Q: What chemical problem does this site on the GAF domain-containing protein from Ammoniphilus pose?

A: It mixes exposed strand edges, aromatic and aliphatic patches, and a loop with both acidic and basic side chains. A binder has to cover the greasy parts while satisfying the polar groups between them. All structures and outcomes here are computed, and none has been confirmed by experiment.

Q: These are the starting sequences, the binder being a 65-residue minibinder.

Target: MSMAADIVTLELIAAVHQVTEVDQTTYDHLVHRLQNQVAHFDWVGIYLLDSLNEYDLKASSGDQMPESIARKAILQVPITSSCEEVLGRITVTSKTAIAFDESDYTSLEALAYEIGKKVEQSLKNHQ

Binder: MKKLRVEAGEQYKPGKHLYLVAVFNEDGNVVQFIEVDAADFDDLEEAAEYVKEELEDDYEVTIIR

Predicted starting complex, target first:
Amino acid sequence: MSMAADIVTLELIAAVHQVTEVDQTTYDHLVHRLQNQVAHFDWVGIYLLDSLNEYDLKASSGDQMPESIARKAILQVPITSSCEEVLGRITVTSKTAIAFDESDYTSLEALAYEIGKKVEQSLKNHQ
Amino acid sequence: MKKLRVEAGEQYKPGKHLYLVAVFNEDGNVVQFIEVDAADFDDLEEAAEYVKEELEDDYEVTIIR
């Protein structure tokens, strides 16, 4: 049975709150839990922008995002700073053409917001 | 000159109809995402072509498929 995205993301938000900084283990946990527990999340990735303002895939539930995205549904939410600057993105694909709804979007948006707070704090801590 | 490849797909966003154009480097890794309004294009191929033309000033660009 599939869990609803809002339930899964609430659990993951709690997990993000438990850590001082989001490390690689946490990123891996987030993508694998989303993919494993939400049936229509077929691939999940977390991208962060690097110093050259290019995306770097920090974690994924599988390989890199497949180049053949034309036949997949895509849901993408920004990971933002307190100033709403984009720090990264959470990207989800589904093999089902009409896969996503507003609850999926708002749930991932809430998770991305919490990740963004931790990423921003980590950047400040390493100045 | 760097070589890039682009592919467009349908992106879900509440209240919007968007195409997402992913930009891949030579290694097959995504380096950029470009959102475009699907209303401005006939299909995904036209959206990919638009992004390709935007990038060609600085890169050699091909479209996936």

Each mutant is compared with the reference, the best design so far. Binder F33, on the third strand, lies against target Y47, Y55, M65, Q76 and R89. Does F33→Q bind more tightly?

A: No, predicted binding is far weaker, and the complex cannot be placed reliably. Glutamine probably cannot replace a flat, nonpolar ring against two tyrosines and a methionine.

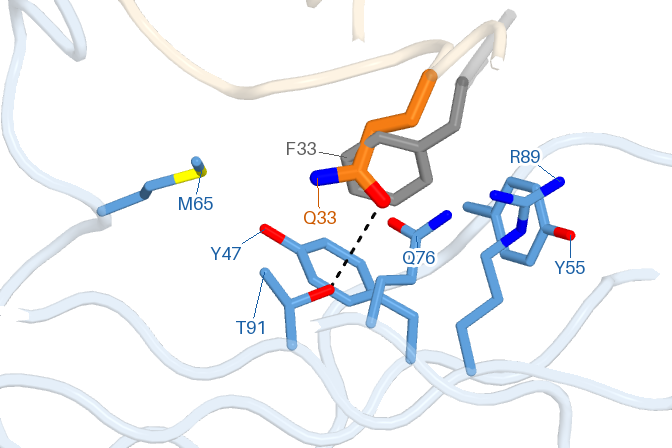
F33→Q beside target Y47, Y55, M65, Q76 and R89, with the old side chain gray, the new one orange and target residues blue. Only one of the repeated predictions is pictured each time, with dashes for its possible hydrogen bonds; some don't hold up in repeat predictions, and the text doesn't count them.

Q: Binder P14 sits in a loop against the target's helical E102 and Y105. Would binding be better or worse after P14→Y?

A: Much worse, the prediction says, with no dependable arrangement. Tyrosine may be too bulky here, or the loop may need proline's rigidity.

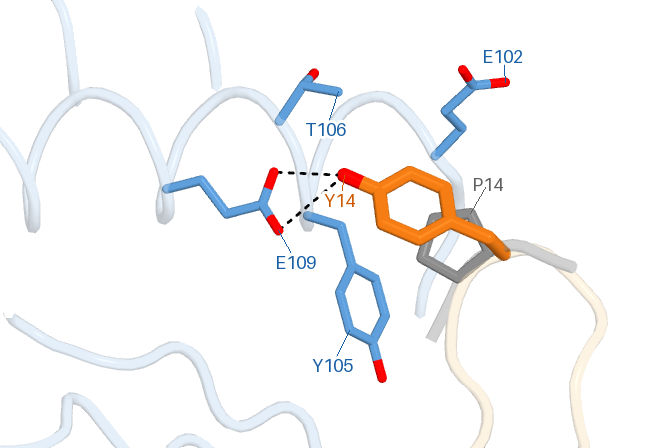
P14→Y near target E102 and Y105.

Q: In the binder, Q11 grazes target I74 and Q76, P14 meets E102 and Y105, and Q32 hydrogen-bonds to the N53 backbone. Is Q11→Y/P14→F/Q32→H a downgrade?

A: Yes, a large predicted downgrade, leaving the docking uncertain. The swaps cannot be separated, though a second aromatic at position 14 fits the same concern about bulk or rigidity.

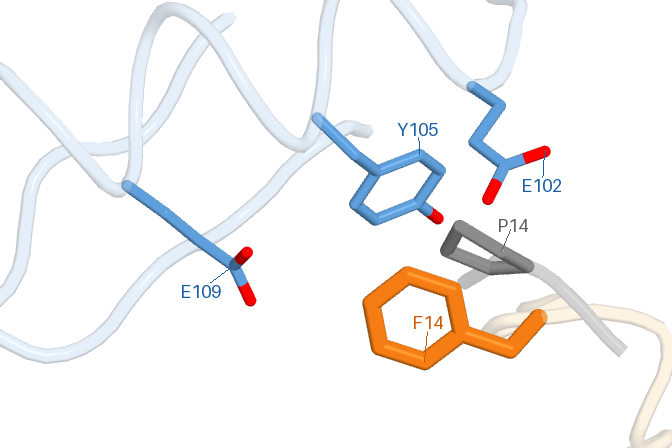
P14→F near target E102 and Y105.

Q: Binder G9, on the first strand, only brushes target I69, A70 and I74. Does G9→S improve binding?

A: No, modelled binding stays about the same. Serine hydrogen-bonds to target R71, but binder E7 loses its backbone bonds to I69 and A70, bonds to the S68 side chain and approaches the like-charged E67. Gains and losses may cancel.

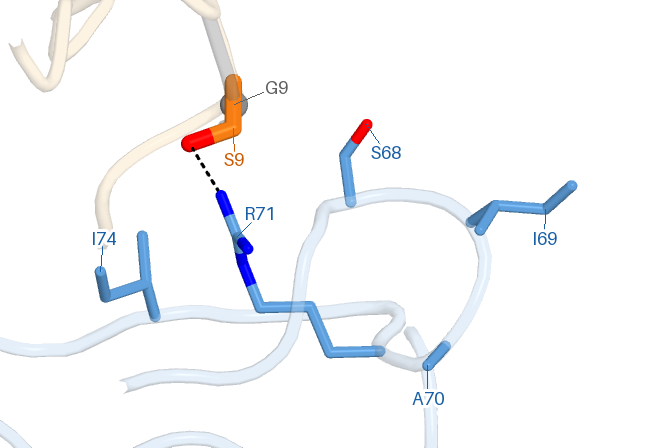
G9→S beside target I69, A70, R71 and I74.

Q: Besides G9's light contact and F33's aromatic patch, the binder has loop residue K13 resting on target Y105. Does G9→K/K13→R/F33→L bind more tightly?

A: No, binding is predicted to be far weaker, and no trustworthy complex emerges. Losing the ring at 33 is one suspect, and crowding from lysine at 9 is another.

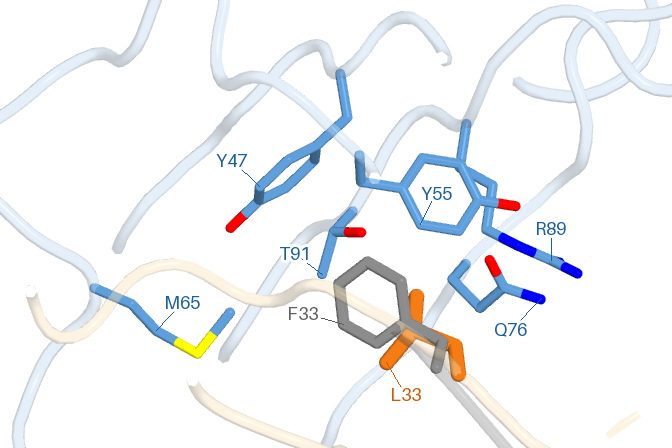
F33→L among target Y47, Y55, M65 and Q76.

Q: Binder R5 forms a salt bridge with target E67, Q11 skims I74 and Q76, and Q32 bonds to the N53 backbone. Better or worse after R5→A/Q11→V/Q32→A?

A: Neither, it should be similar in the model. A5 loses contact, V11 rests on target I74, and A32 just reaches Y55. The two lost polar contacts seem dispensable, unless valine compensates for them.

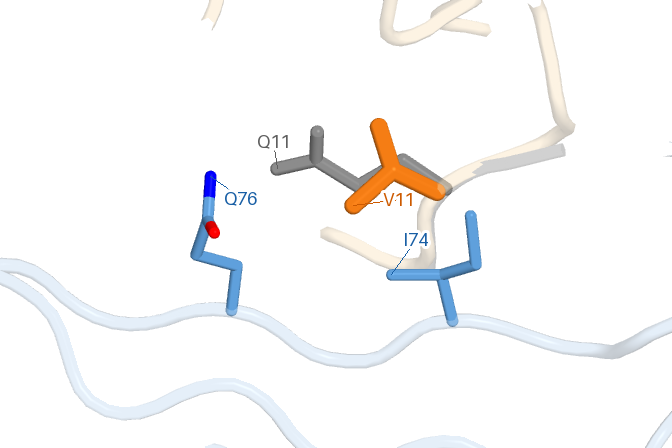
Q11→V near target I74 and Q76.

Q: Binder E7, on the first strand, lies on target S68 and I69 and hydrogen-bonds to the backbone of S68, I69 and A70. Should E7→Q be considered a downgrade?

A: No, it is a predicted upgrade and becomes the reference. Q7 bonds to the backbone of target E67, S68 and I69 and nestles against S68, I69 and A70. Its amide can donate as well as accept hydrogen bonds, and it removes a negative charge near E67. Both probably suit this loop.

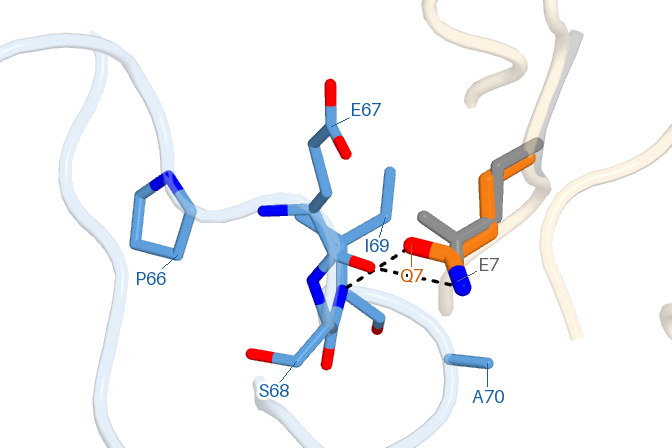
E7→Q against the target loop from P66 to A70.

Q: In this reference, binder K2 has no lasting contact, E10 pairs backbone to backbone with target I74, and K13 rests on Y105. Does K2→R/E10→P/K13→R improve binding?

A: Yes, predicted binding goes up, and all three swaps join E7→Q in the reference. R2 still has no stable partner. P10 keeps the I74 bond and adds contact with target K72, while R13 adds a hydrogen bond to Y105. Proline may steady the strand, but no swap can be credited alone.

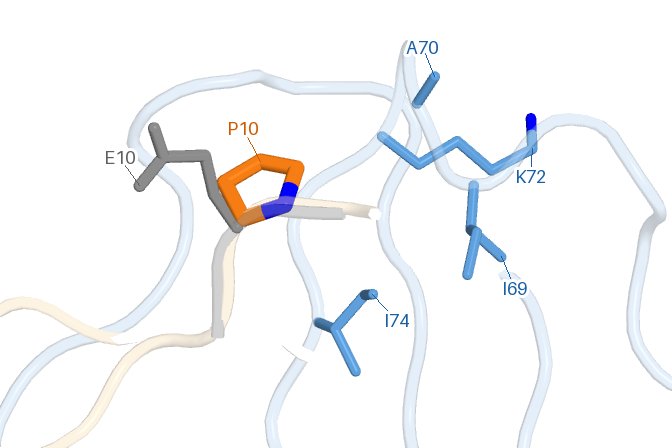
E10→P beside target K72 and I74.

Q: Binder Q7 holds the target's E67 to A70 loop, Q11 grazes I74 and Q76, and F33 now covers Y47, Y55, M65 and Q76. Does Q7→I/Q11→M/F33→M bind more tightly?

A: No, computed binding is far weaker. I7 touches target E67 and R71 without the backbone bonds, M11 lies on I74, and M33 keeps only Y47 and Y55. A few contacts appear elsewhere, but binder Q32 and L44 lose theirs. The missing amide and ring are both plausible causes.

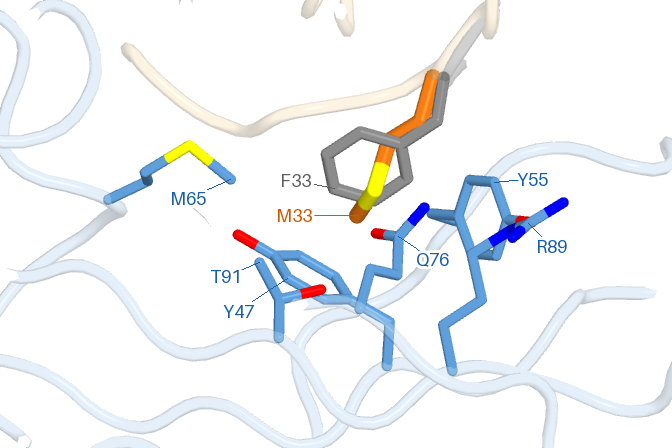
F33→M among target Y47, Y55, M65 and Q76.

Q: Binder R13 bonds to and lies on target Y105, loop residue V30 touches Y47 and M65, and fourth-strand I63 has no regular contact. Better or worse after R13→K/V30→A/I63→V?

A: Neither, the predictions are similar. K13 stays on target Y105 without the hydrogen bond, A30 keeps only Y47, and V63 remains unengaged. Binder F24 picks up M65, and Q11 and L20 reach Q76, perhaps offsetting the losses. Arginine at 13 does not look essential.

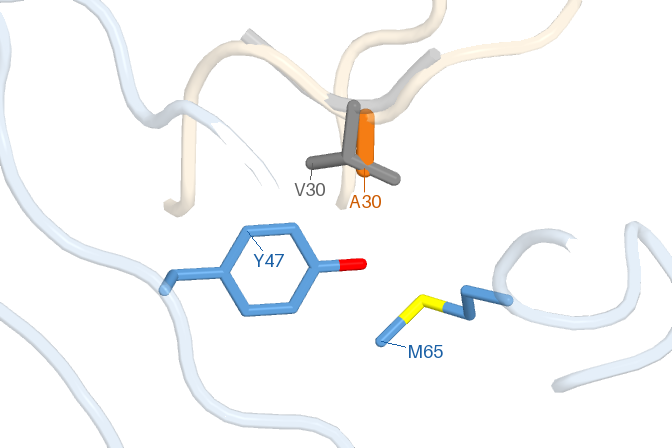
V30→A near target Y47 and M65.

Q: Binder L20, on the second strand, presses on target I74. Is L20→K a downgrade?

A: Yes, a large one in the prediction, with no reliable docking. A charge probably fits poorly against isoleucine, and lysine could also disturb the binder's own packing.

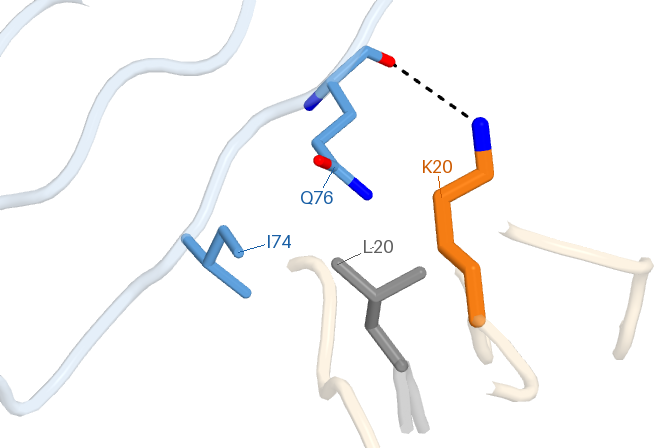
L20→K near target I74 and Q76.

Q: Binder M1, at the tip of the chain, has no consistent contact. Does M1→L improve binding?

A: No, expected binding stays about the same. Leucine makes no lasting contact either, so the interface presumably feels little change.

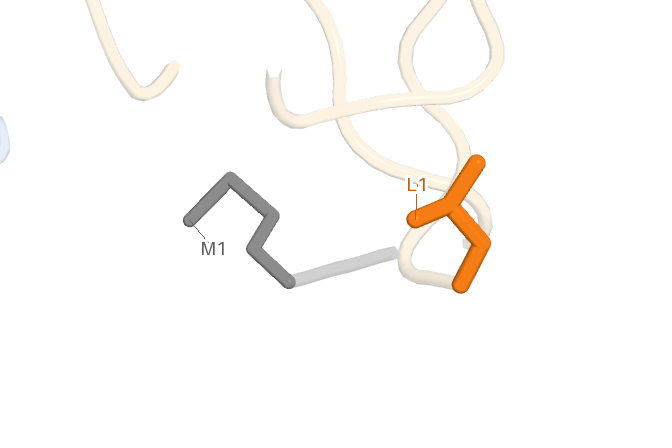
M1→L, with the old binder overlaid on the new pose and no target residue close enough to draw.

Q: Binder P10 touches target K72 and pairs with I74, second-strand A22 brushes M65 and I69, and V30 meets Y47 and M65. Does P10→R/A22→L/V30→S bind more tightly?

A: No, predicted binding is weaker. R10 keeps the I74 bond but loses target K72, L22 reaches M65, and S30 retains only Y47. Despite some gains elsewhere, binder R5 loses its salt bridge and Q7 releases S68. A loosened hold on that loop may contribute, but the responsible swap is unclear.

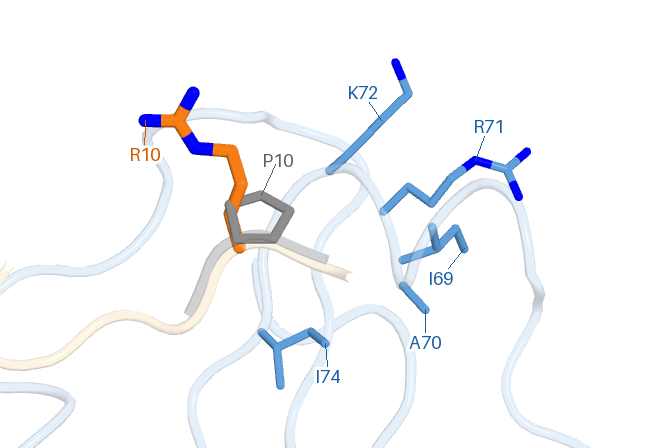
P10→R beside target R71, K72 and I74.

Q: With binder V30 against target Y47 and M65, would binding be better or worse after V30→R alone?

A: Far worse, according to the model. R30 gives up both contacts for a salt bridge with target E54, and binder Q7 loses backbone bonds to S68 and I69. Since alanine is tolerated in an earlier combination, arginine's length and charge probably displace the binder.

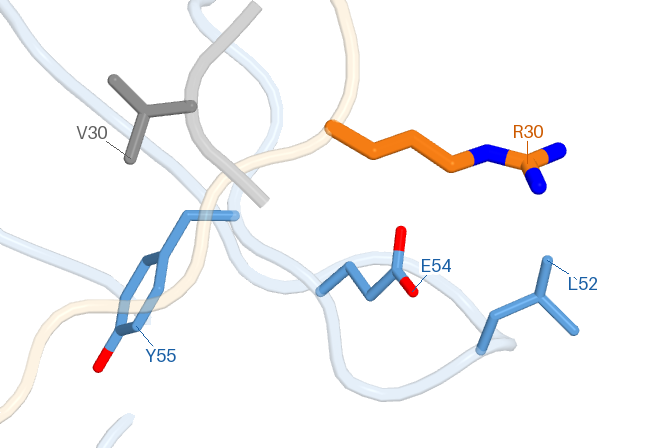
V30→R near target L52, E54 and Y55, with the old binder overlaid on the new pose.

Q: Binder P10 meets target K72 and I74, and second-strand F24 lies on E67. Binder loop residue Y12 pairs with I74, contacts F100, D101, E102 and Y105, and bonds to the E102 backbone. Is P10→Q/Y12→W/F24→L a downgrade?

A: Yes, a large predicted downgrade. Q10 keeps only the I74 bond, and L24 loses contact. W12 retains its neighbors, adds target L75 and bonds to the F100 backbone instead of E102. Binder R5 loses its salt bridge, and Q7 its bonds to S68 and I69. The larger ring may shift the binder, though either accompanying swap could be responsible.

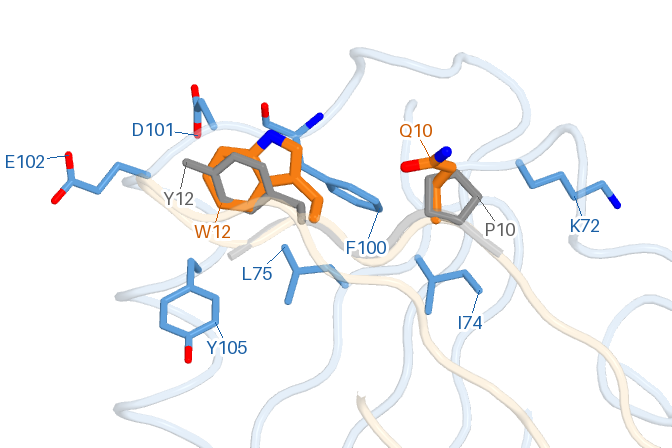
Y12→W and P10→Q near target K72, I74, F100, E102 and Y105.

Q: Binder Y19, on the second strand, has no persistent target contact. Does Y19→F improve binding?

A: No, predicted binding is essentially unchanged. F19 is equally uninvolved, so the hydroxyl seems unimportant to the interface.

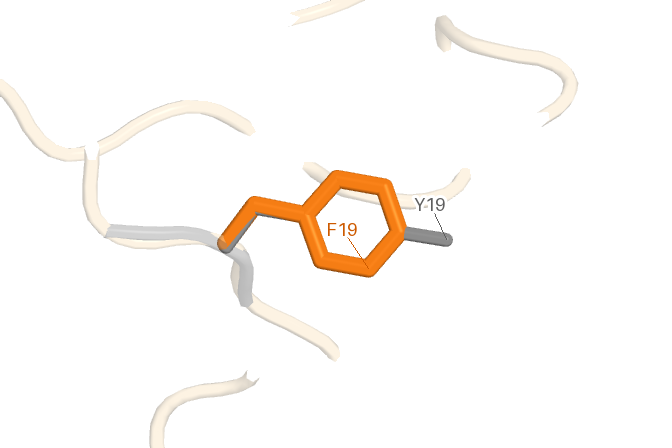
Y19→F, with no target residue close enough to draw.

Q: Which design is best overall?

A: The one carrying K2→R/E7→Q/E10→P/K13→R. It is predicted to bind far better than the starting design, with a confidently modelled interface.

Final binder: MRKLRVQAGPQYRPGKHLYLVAVFNEDGNVVQFIEVDAADFDDLEEAAEYVKEELEDDYEVTIIR

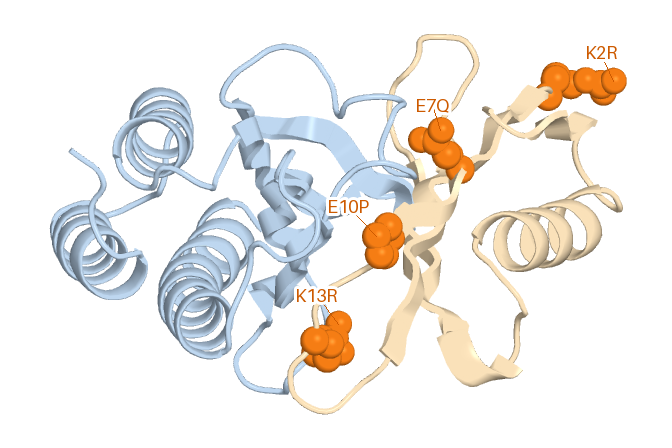
The final complex, with the target pale blue, the binder pale orange and the changed side chains as orange spheres.

Q: What does this target want from a binder?

A: The predictions favor backbone pairing, from binder P10 and Y12 to target I74 and from binder V31 to target Y55, surrounded by nonpolar contacts. That means phenylalanine at binder position 33 over target Y47, Y55 and M65, leucine at 20 against I74, and a small nonpolar side chain at 30. At 7, they favor a neutral amide bonding to the backbone of the target's E67 to I69 loop. Beside the target's E102 and Y105, they favor keeping binder P14. Binder P10, Y12 and F24 also seem worth keeping, though their evidence comes only from combined swaps, and position 13 appears to accept lysine or arginine.

The predictions argue against aromatics at binder 14, lysine at 20, arginine at 30 and removing the ring at 33. A new salt bridge or hydrogen bond need not help when it comes at the expense of existing packing and backbone bonds.